The target is a lipoate–protein ligase from an Altiarchaeales archaeon, possibly just one domain of it: MEFQEVKMLSSNYKSSGGLIRIRADIQENKINDIMITGDFFIFPDSRIEEIENALEGKELNLDEIRNTIDEILKDSQSTLETEDFVNAIAGLQQEKLAE

The starting binder is a nanobody, numbered sequentially along its chain: DVQLVESGGGLVQAGGSLRLSCAASGFTFSDYNVYWGRQAPGKGREWVSGISVLGRFTAYASSVKGRFTISRDNAKNTLYLQMNNLKPEDTALYYCVKARRPGVYRSESREKYDYWGQGTQVTVSS

Backbone model:
Amino acid sequence: MEFQEVKMLSSNYKSSGGLIRIRADIQENKINDIMITGDFFIFPDSRIEEIENALEGKELNLDEIRNTIDEILKDSQSTLETEDFVNAIAGLQQEKLAE
Amino acid sequence: DVQLVESGGGLVQAGGSLRLSCAASGFTFSDYNVYWGRQAPGKGREWVSGISVLGRFTAYASSVKGRFTISRDNAKNTLYLQMNNLKPEDTALYYCVKARRPGVYRSESREKYDYWGQGTQVTVSS
């Protein structure tokens, strides 16, 4: 098997509530893998894993992603809001198009 | 080994103040969000306040907002909670908690559970 470098897309988004960093493997407009890190507070922080898991295998569709994240962040305590994550993910879409 | 050692609890009259400290060891303190939880007698554990890895972003439960201030000193591996205008309903065992997920971009591994210290007792008399 030949090894090919897989291009991981990345996005850094600064908001008043923190910094969101995203790395994602996107193939044919699907999110194969996604990792969310940064400098922000969220409780419980398992919500970040829930977002990562829920987006894995999904189309990069910002309206659907917004609805998914909004549901996951219900009853959480955070310095961030749903739209902060959506804006960070939108940065992946911009990087993908520039290829 | 992860260790979180809380201190600074005690008995105080309503309206008084206390400052809690949590000495952290066994992990890279500055890589993790940390927070305070508490458990009053006969109740479940409740989240009190959290702070981001560099200390720039904080959040508070509505019941303590404006009265409690969370801070951290990454050079000393220490988390703090300044508690002012204490009320009898603040009586609880207060826990320092390390979030299981690193907040910085270097999270190659993820722990399964948050780590809770043994706690320090705060008792507020009326």

The target's site runs from a strand (M35 to D39) through a hydrophobic loop (F40 to F43) into a helical stretch bearing the acids D45, E49 and E52. The nanobody's CDR1 and framework W47 cover the phenylalanines, CDR2 surrounds D39, and CDR3 faces the acids. All structures and outcomes here are computed, with each change judged by how a prediction rates the interface, and nothing is measured.

## Variant 1: L54R, R100Y

L54R with R100Y is predicted to impair binding. Binder L54 only grazes target D39, but R100 pairs with target D45 and E49, salt bridges that tyrosine cannot make. The variant has no reliable pose, so the cause is uncertain.

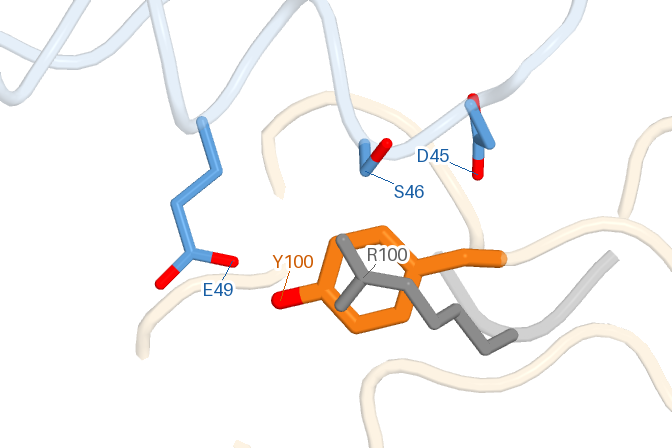
R100Y beside target D45, S46 and E49, with the old side chain gray, the new one orange and the target blue. Only one of the repeated predictions is pictured each time, with dashes for its possible hydrogen bonds; the description keeps to bonds found in a majority of the models.

## Variant 2: N33S, V53S, R100H

With N33S, V53S and R100H, predicted affinity decreases. No convincing complex forms. Binder N33 normally hydrogen-bonds to the target's F40 backbone, which serine may not reach, and mostly neutral histidine is a poor stand-in for arginine.

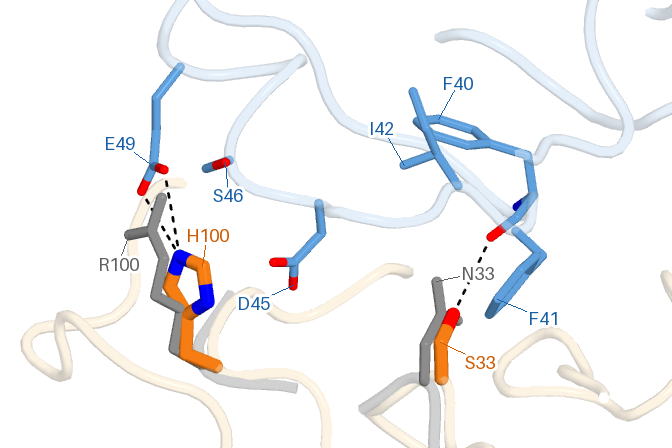
R100H and N33S near target F40, F41, D45 and E49.

## Variant 3: A99G, R100G

A99G and R100G leave predicted affinity about the same, and the parent sequence stays. Binder G100 trades the salt bridges for a backbone hydrogen bond to target D45, while Y113 gains contact with target S46. The arginine is apparently dispensable in this setting.

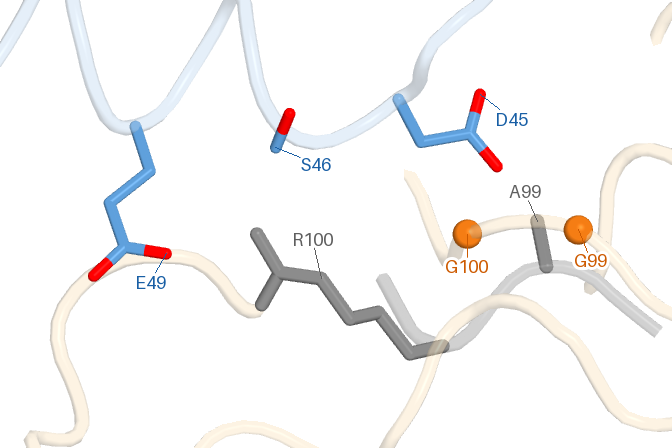
R100G and A99G beside target D45, S46 and E49.

## Variant 4: R100T, S107D

R100T plus S107D is inferior by the score. The pose is uncertain, and binder S107 has no steady contact to lose. Since glycine is tolerated at 100, threonine's branching or the added negative charge may matter more than the missing arginine.

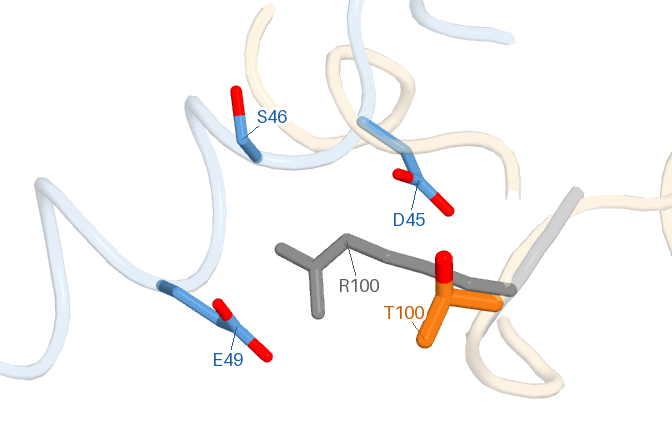
R100T laid onto the earlier pose, near target D45, S46 and E49.

## Variant 5: V53W, F57T

The modelled interaction gets weaker with V53W and F57T. Binder F57 lies against target G17, G18, D39 and T79, where the glycines leave room for a ring. Threonine would cover less, and tryptophan may crowd D39, but no dependable pose shows either.

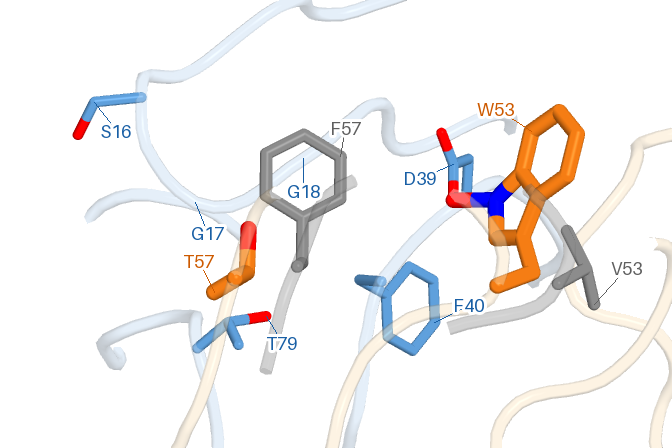
F57T and V53W by target G17, G18, D39 and T79.

## Variant 6: Y35L, A99D

Y35L and A99D are predicted to improve binding. Binder L35 keeps the hydrophobic contact with target F41 and F43. D99 presses against target D45, a like charge, and R100 loses its bridge to target E49. These contacts do not explain the gain. Both replacements enter the parent sequence.

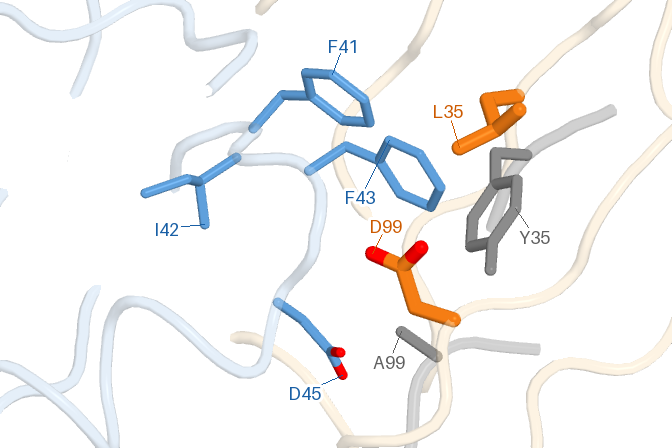
Y35L and A99D with target F41, F43 and D45.

## Variant 7: L35Y, Y105D

L35Y with Y105D lowers predicted affinity. Binder Y35 meets the same two phenylalanines, while D105 finds no stable partner where tyrosine brushed target T37. Binder R101 also loses a backbone hydrogen bond to target D45, hinting at a shifted CDR3.

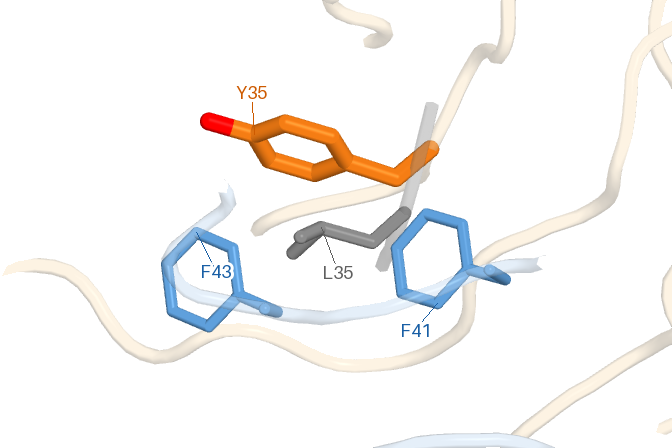
L35Y against target F41 and F43.

## Variant 8: V53M, L54S, F57Y

Together, V53M, L54S and F57Y make the modelled interaction much stronger. Binder positions 53 and 54 previously only skimmed target D39. Now M53 packs against it and S54 hydrogen-bonds to it through both backbone and side chain, while Y57 keeps the ring's contacts. Better enclosure of the carboxylate is a plausible reason, though no replacement is isolated. All three are carried forward.

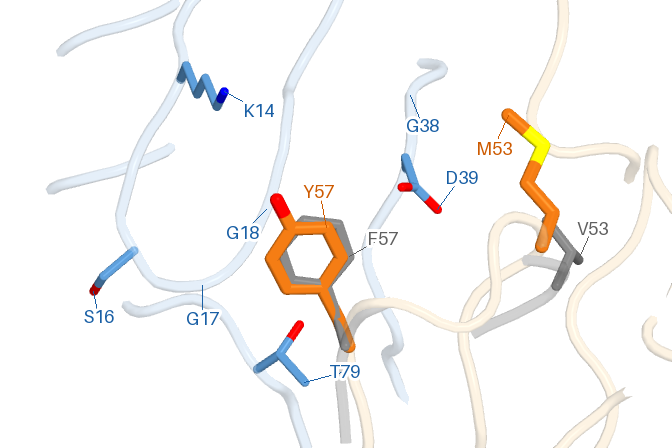
F57Y and V53M around target G17, G18, D39 and T79.

## Variant 9: S54N, Y105R

Predicted affinity falls sharply with S54N and Y105R. Binder N54 loses the backbone bond to target D39. Y105, which in this parent rests on target R23 and M35, gives way to an arginine bridging target D33 and E52. That may pull CDR3 aside, since binder R101 loses target E52 and G103 loses its backbone bond to target G38.

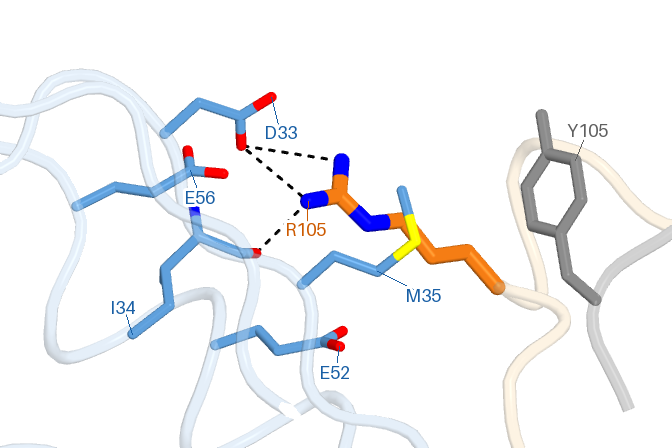
Y105R near target D33, M35 and E52, with the old binder laid onto the new pose.

## Variant 10: Y57F, R100K, Y105S

Y57F, R100K and Y105S are predicted to impair binding. Binder F57 keeps the same neighbours and K100 gains a bridge to target E49, but S105 leaves target R23 and M35 uncovered. Binder R101 also lets go of target I36 and I48, losses that may outweigh the new pairing.

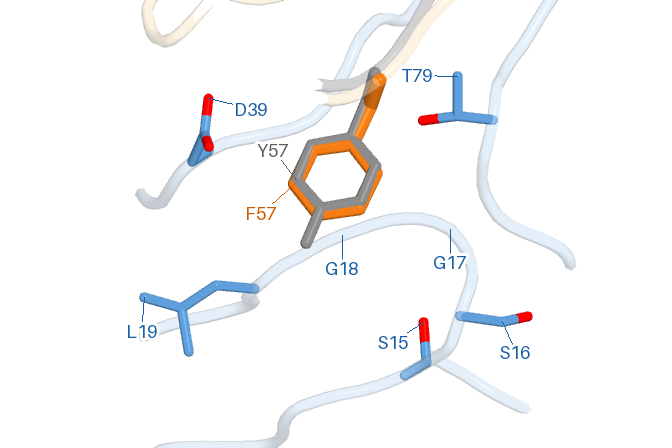
Y57F against target G17, G18, D39 and T79.

## Variant 11: L35Y, Y105E

With L35Y and Y105E, predicted affinity increases. Binder Y35 still covers target F41 and F43. E105 preserves the packing on target R23 and M35 and adds a salt bridge to R23. Glutamate's extra reach may explain the contrast with aspartate in variant 7, although CDR2 also differs. This becomes the parent sequence.

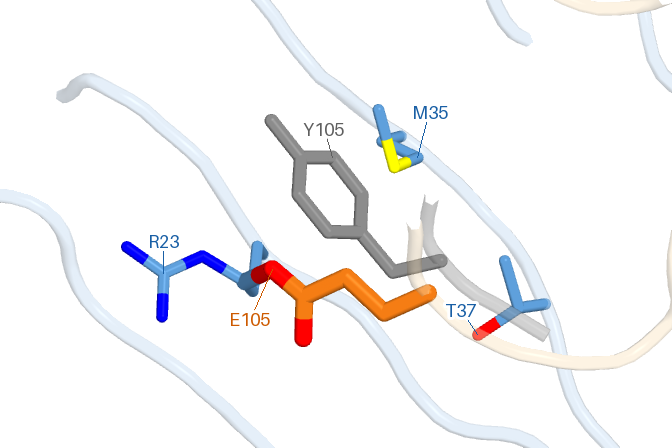
Y105E beside target R23, M35 and T37.

## Variant 12: Y35F, Y57P

Y35F with Y57P is far inferior by the score. Binder F35 retains both phenylalanine contacts, whereas P57 loses target G18 and D39. CDR3's hydrogen bonds to the target's I36 and G38 backbone also vanish. Proline, small and conformationally restricted, is the likelier cause.

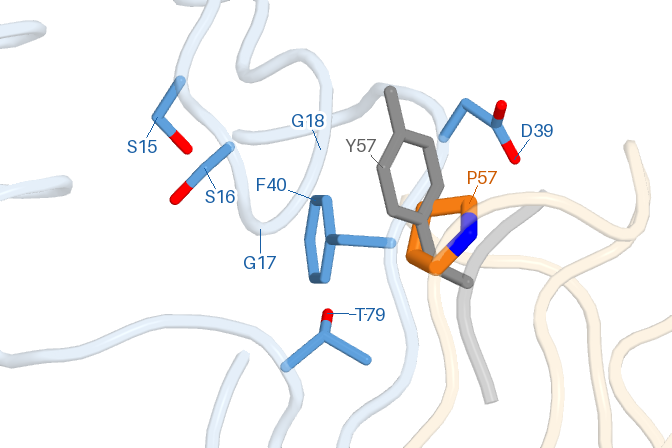
Y57P near target G17, D39, F40 and T79.

## Variant 13: G50W, R101Y

The modelled interaction becomes much weaker with G50W and R101Y. Binder R101 bonds to the target's I36 backbone, lies on I48 and pairs with E52, a combination tyrosine is unlikely to reproduce. Tryptophan at 50 may also collide with target F41. Without a trustworthy pose, both remain guesses.

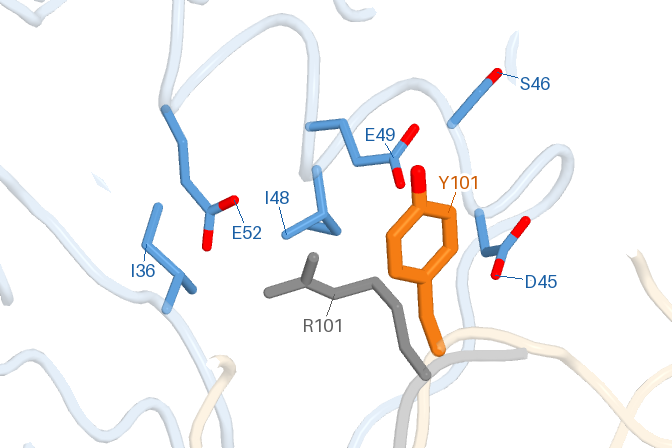
R101Y laid onto the earlier pose, near target I36, I48 and E52.

## Variant 14: Y35D, S52G, G103K

Y35D, S52G and G103K decrease predicted affinity. Binder D35 puts a charge against target F41 and loses F43, and G52 gives up serine's hydrogen bond to target D39. K103 keeps the backbone bond to target G38 and adds a bridge to D45, apparently too little to compensate.

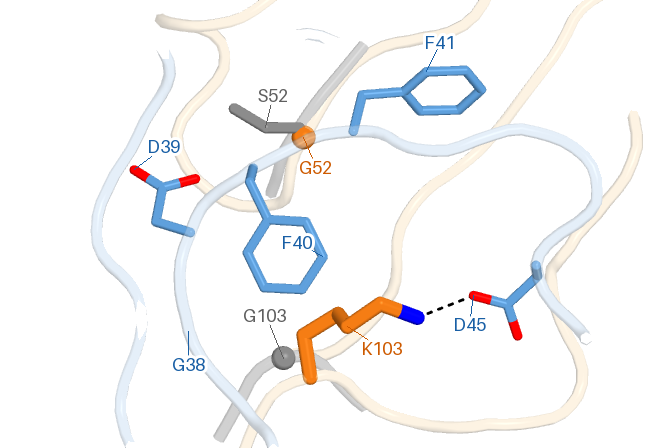
G103K and S52G with target G38, D39, F40 and D45.

## Variant 15: S52N, G103N

S52N and G103N are predicted to impair binding severely. Binder N52 still bonds to target D39, but S54 loses its backbone bond there. N103 reaches the target's G38 and F40 backbone with its side chain, replacing glycine's direct backbone pairing. The added bulk may hold both loops out of position.

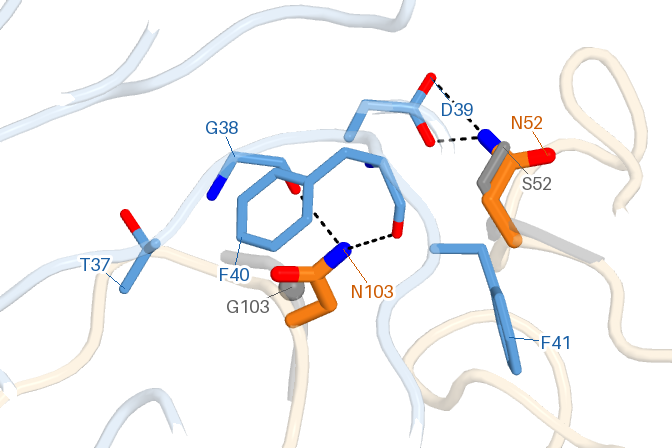
S52N and G103N along target T37 to F41.

## Variant 16: S54R, G103N, V104H

A large drop in predicted affinity follows S54R, G103N and V104H. Despite its opposite charge, binder R54 hardly reaches target D39, and both of serine's bonds are gone. N103 again loses the direct backbone pairing, while H104, like valine, only brushes target T37.

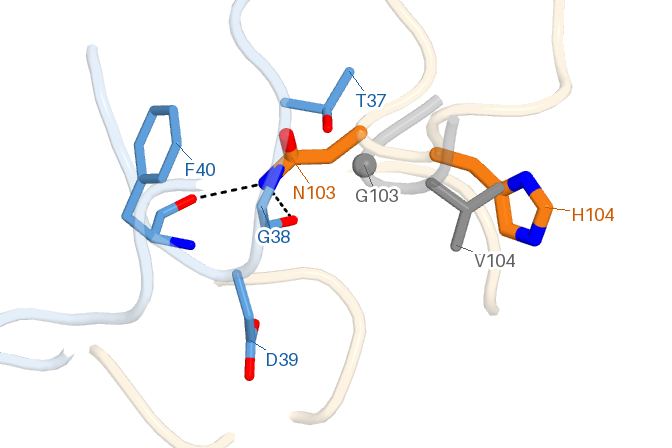
G103N and V104H beside target T37 to F40.

## Variant 17: M53L, V104T, R110P

M53L, V104T and R110P leave the modelled interaction essentially unchanged, so the parent sequence is kept. Binder L53 still packs against target D39, and T104 stays peripheral. P110 touches target E49 without arginine's salt bridge, suggesting that this pairing contributes little.

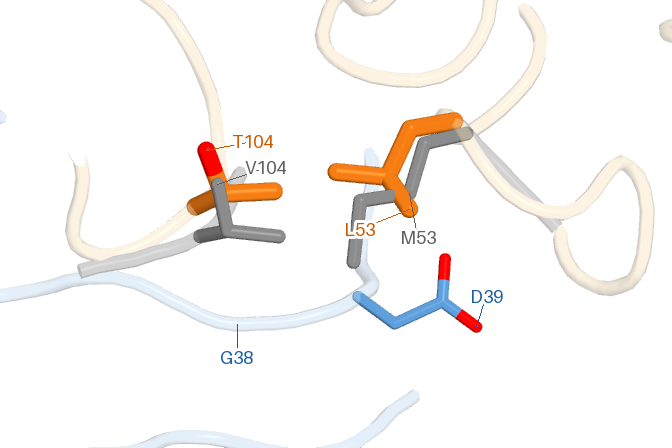
M53L and V104T near target G38 and D39.

## What this target wants

The best design is variant 11, which carries V53M, L54S, F57Y, A99D and Y105E and is predicted to bind far better than the start: DVQLVESGGGLVQAGGSLRLSCAASGFTFSDYNVYWGRQAPGKGREWVSGISMSGRYTAYASSVKGRFTISRDNAKNTLYLQMNNLKPEDTALYYCVKDRRPGVERSESREKYDYWGQGTQVTVSS

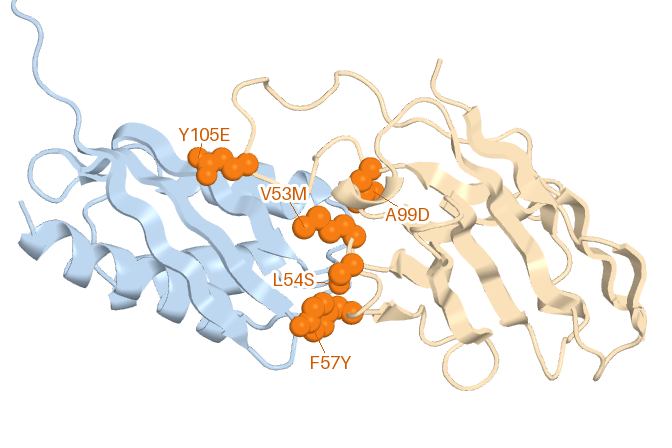
The final complex, with the target pale blue, the binder pale orange and the changed side chains as orange spheres.

The predictions favor small hydrogen-bond donors around target D39: serines at binder 52 and 54, with methionine or leucine at 53. They favor an aromatic ring at binder 57 over target G17 and G18, and hydrophobic cover for target F41 and F43 from W47 and tyrosine or leucine at 35, with N33 bonding to the adjacent target backbone.

In CDR3, they favor keeping R101 against target I36, I48 and E52, glycine at 103 for backbone pairing with target G38, and glutamate at 105 facing target R23. The arginines at 100 and 110 look less essential, and D99 is retained without a clear explanation.

Because every replacement was tested alongside others, the warnings are inferences: avoid bulk at binder 50, 52, 54 and 103, charge at 35, and proline at 57. Although the site is acidic, new salt bridges do not appear to make up for lost packing and backbone hydrogen bonds.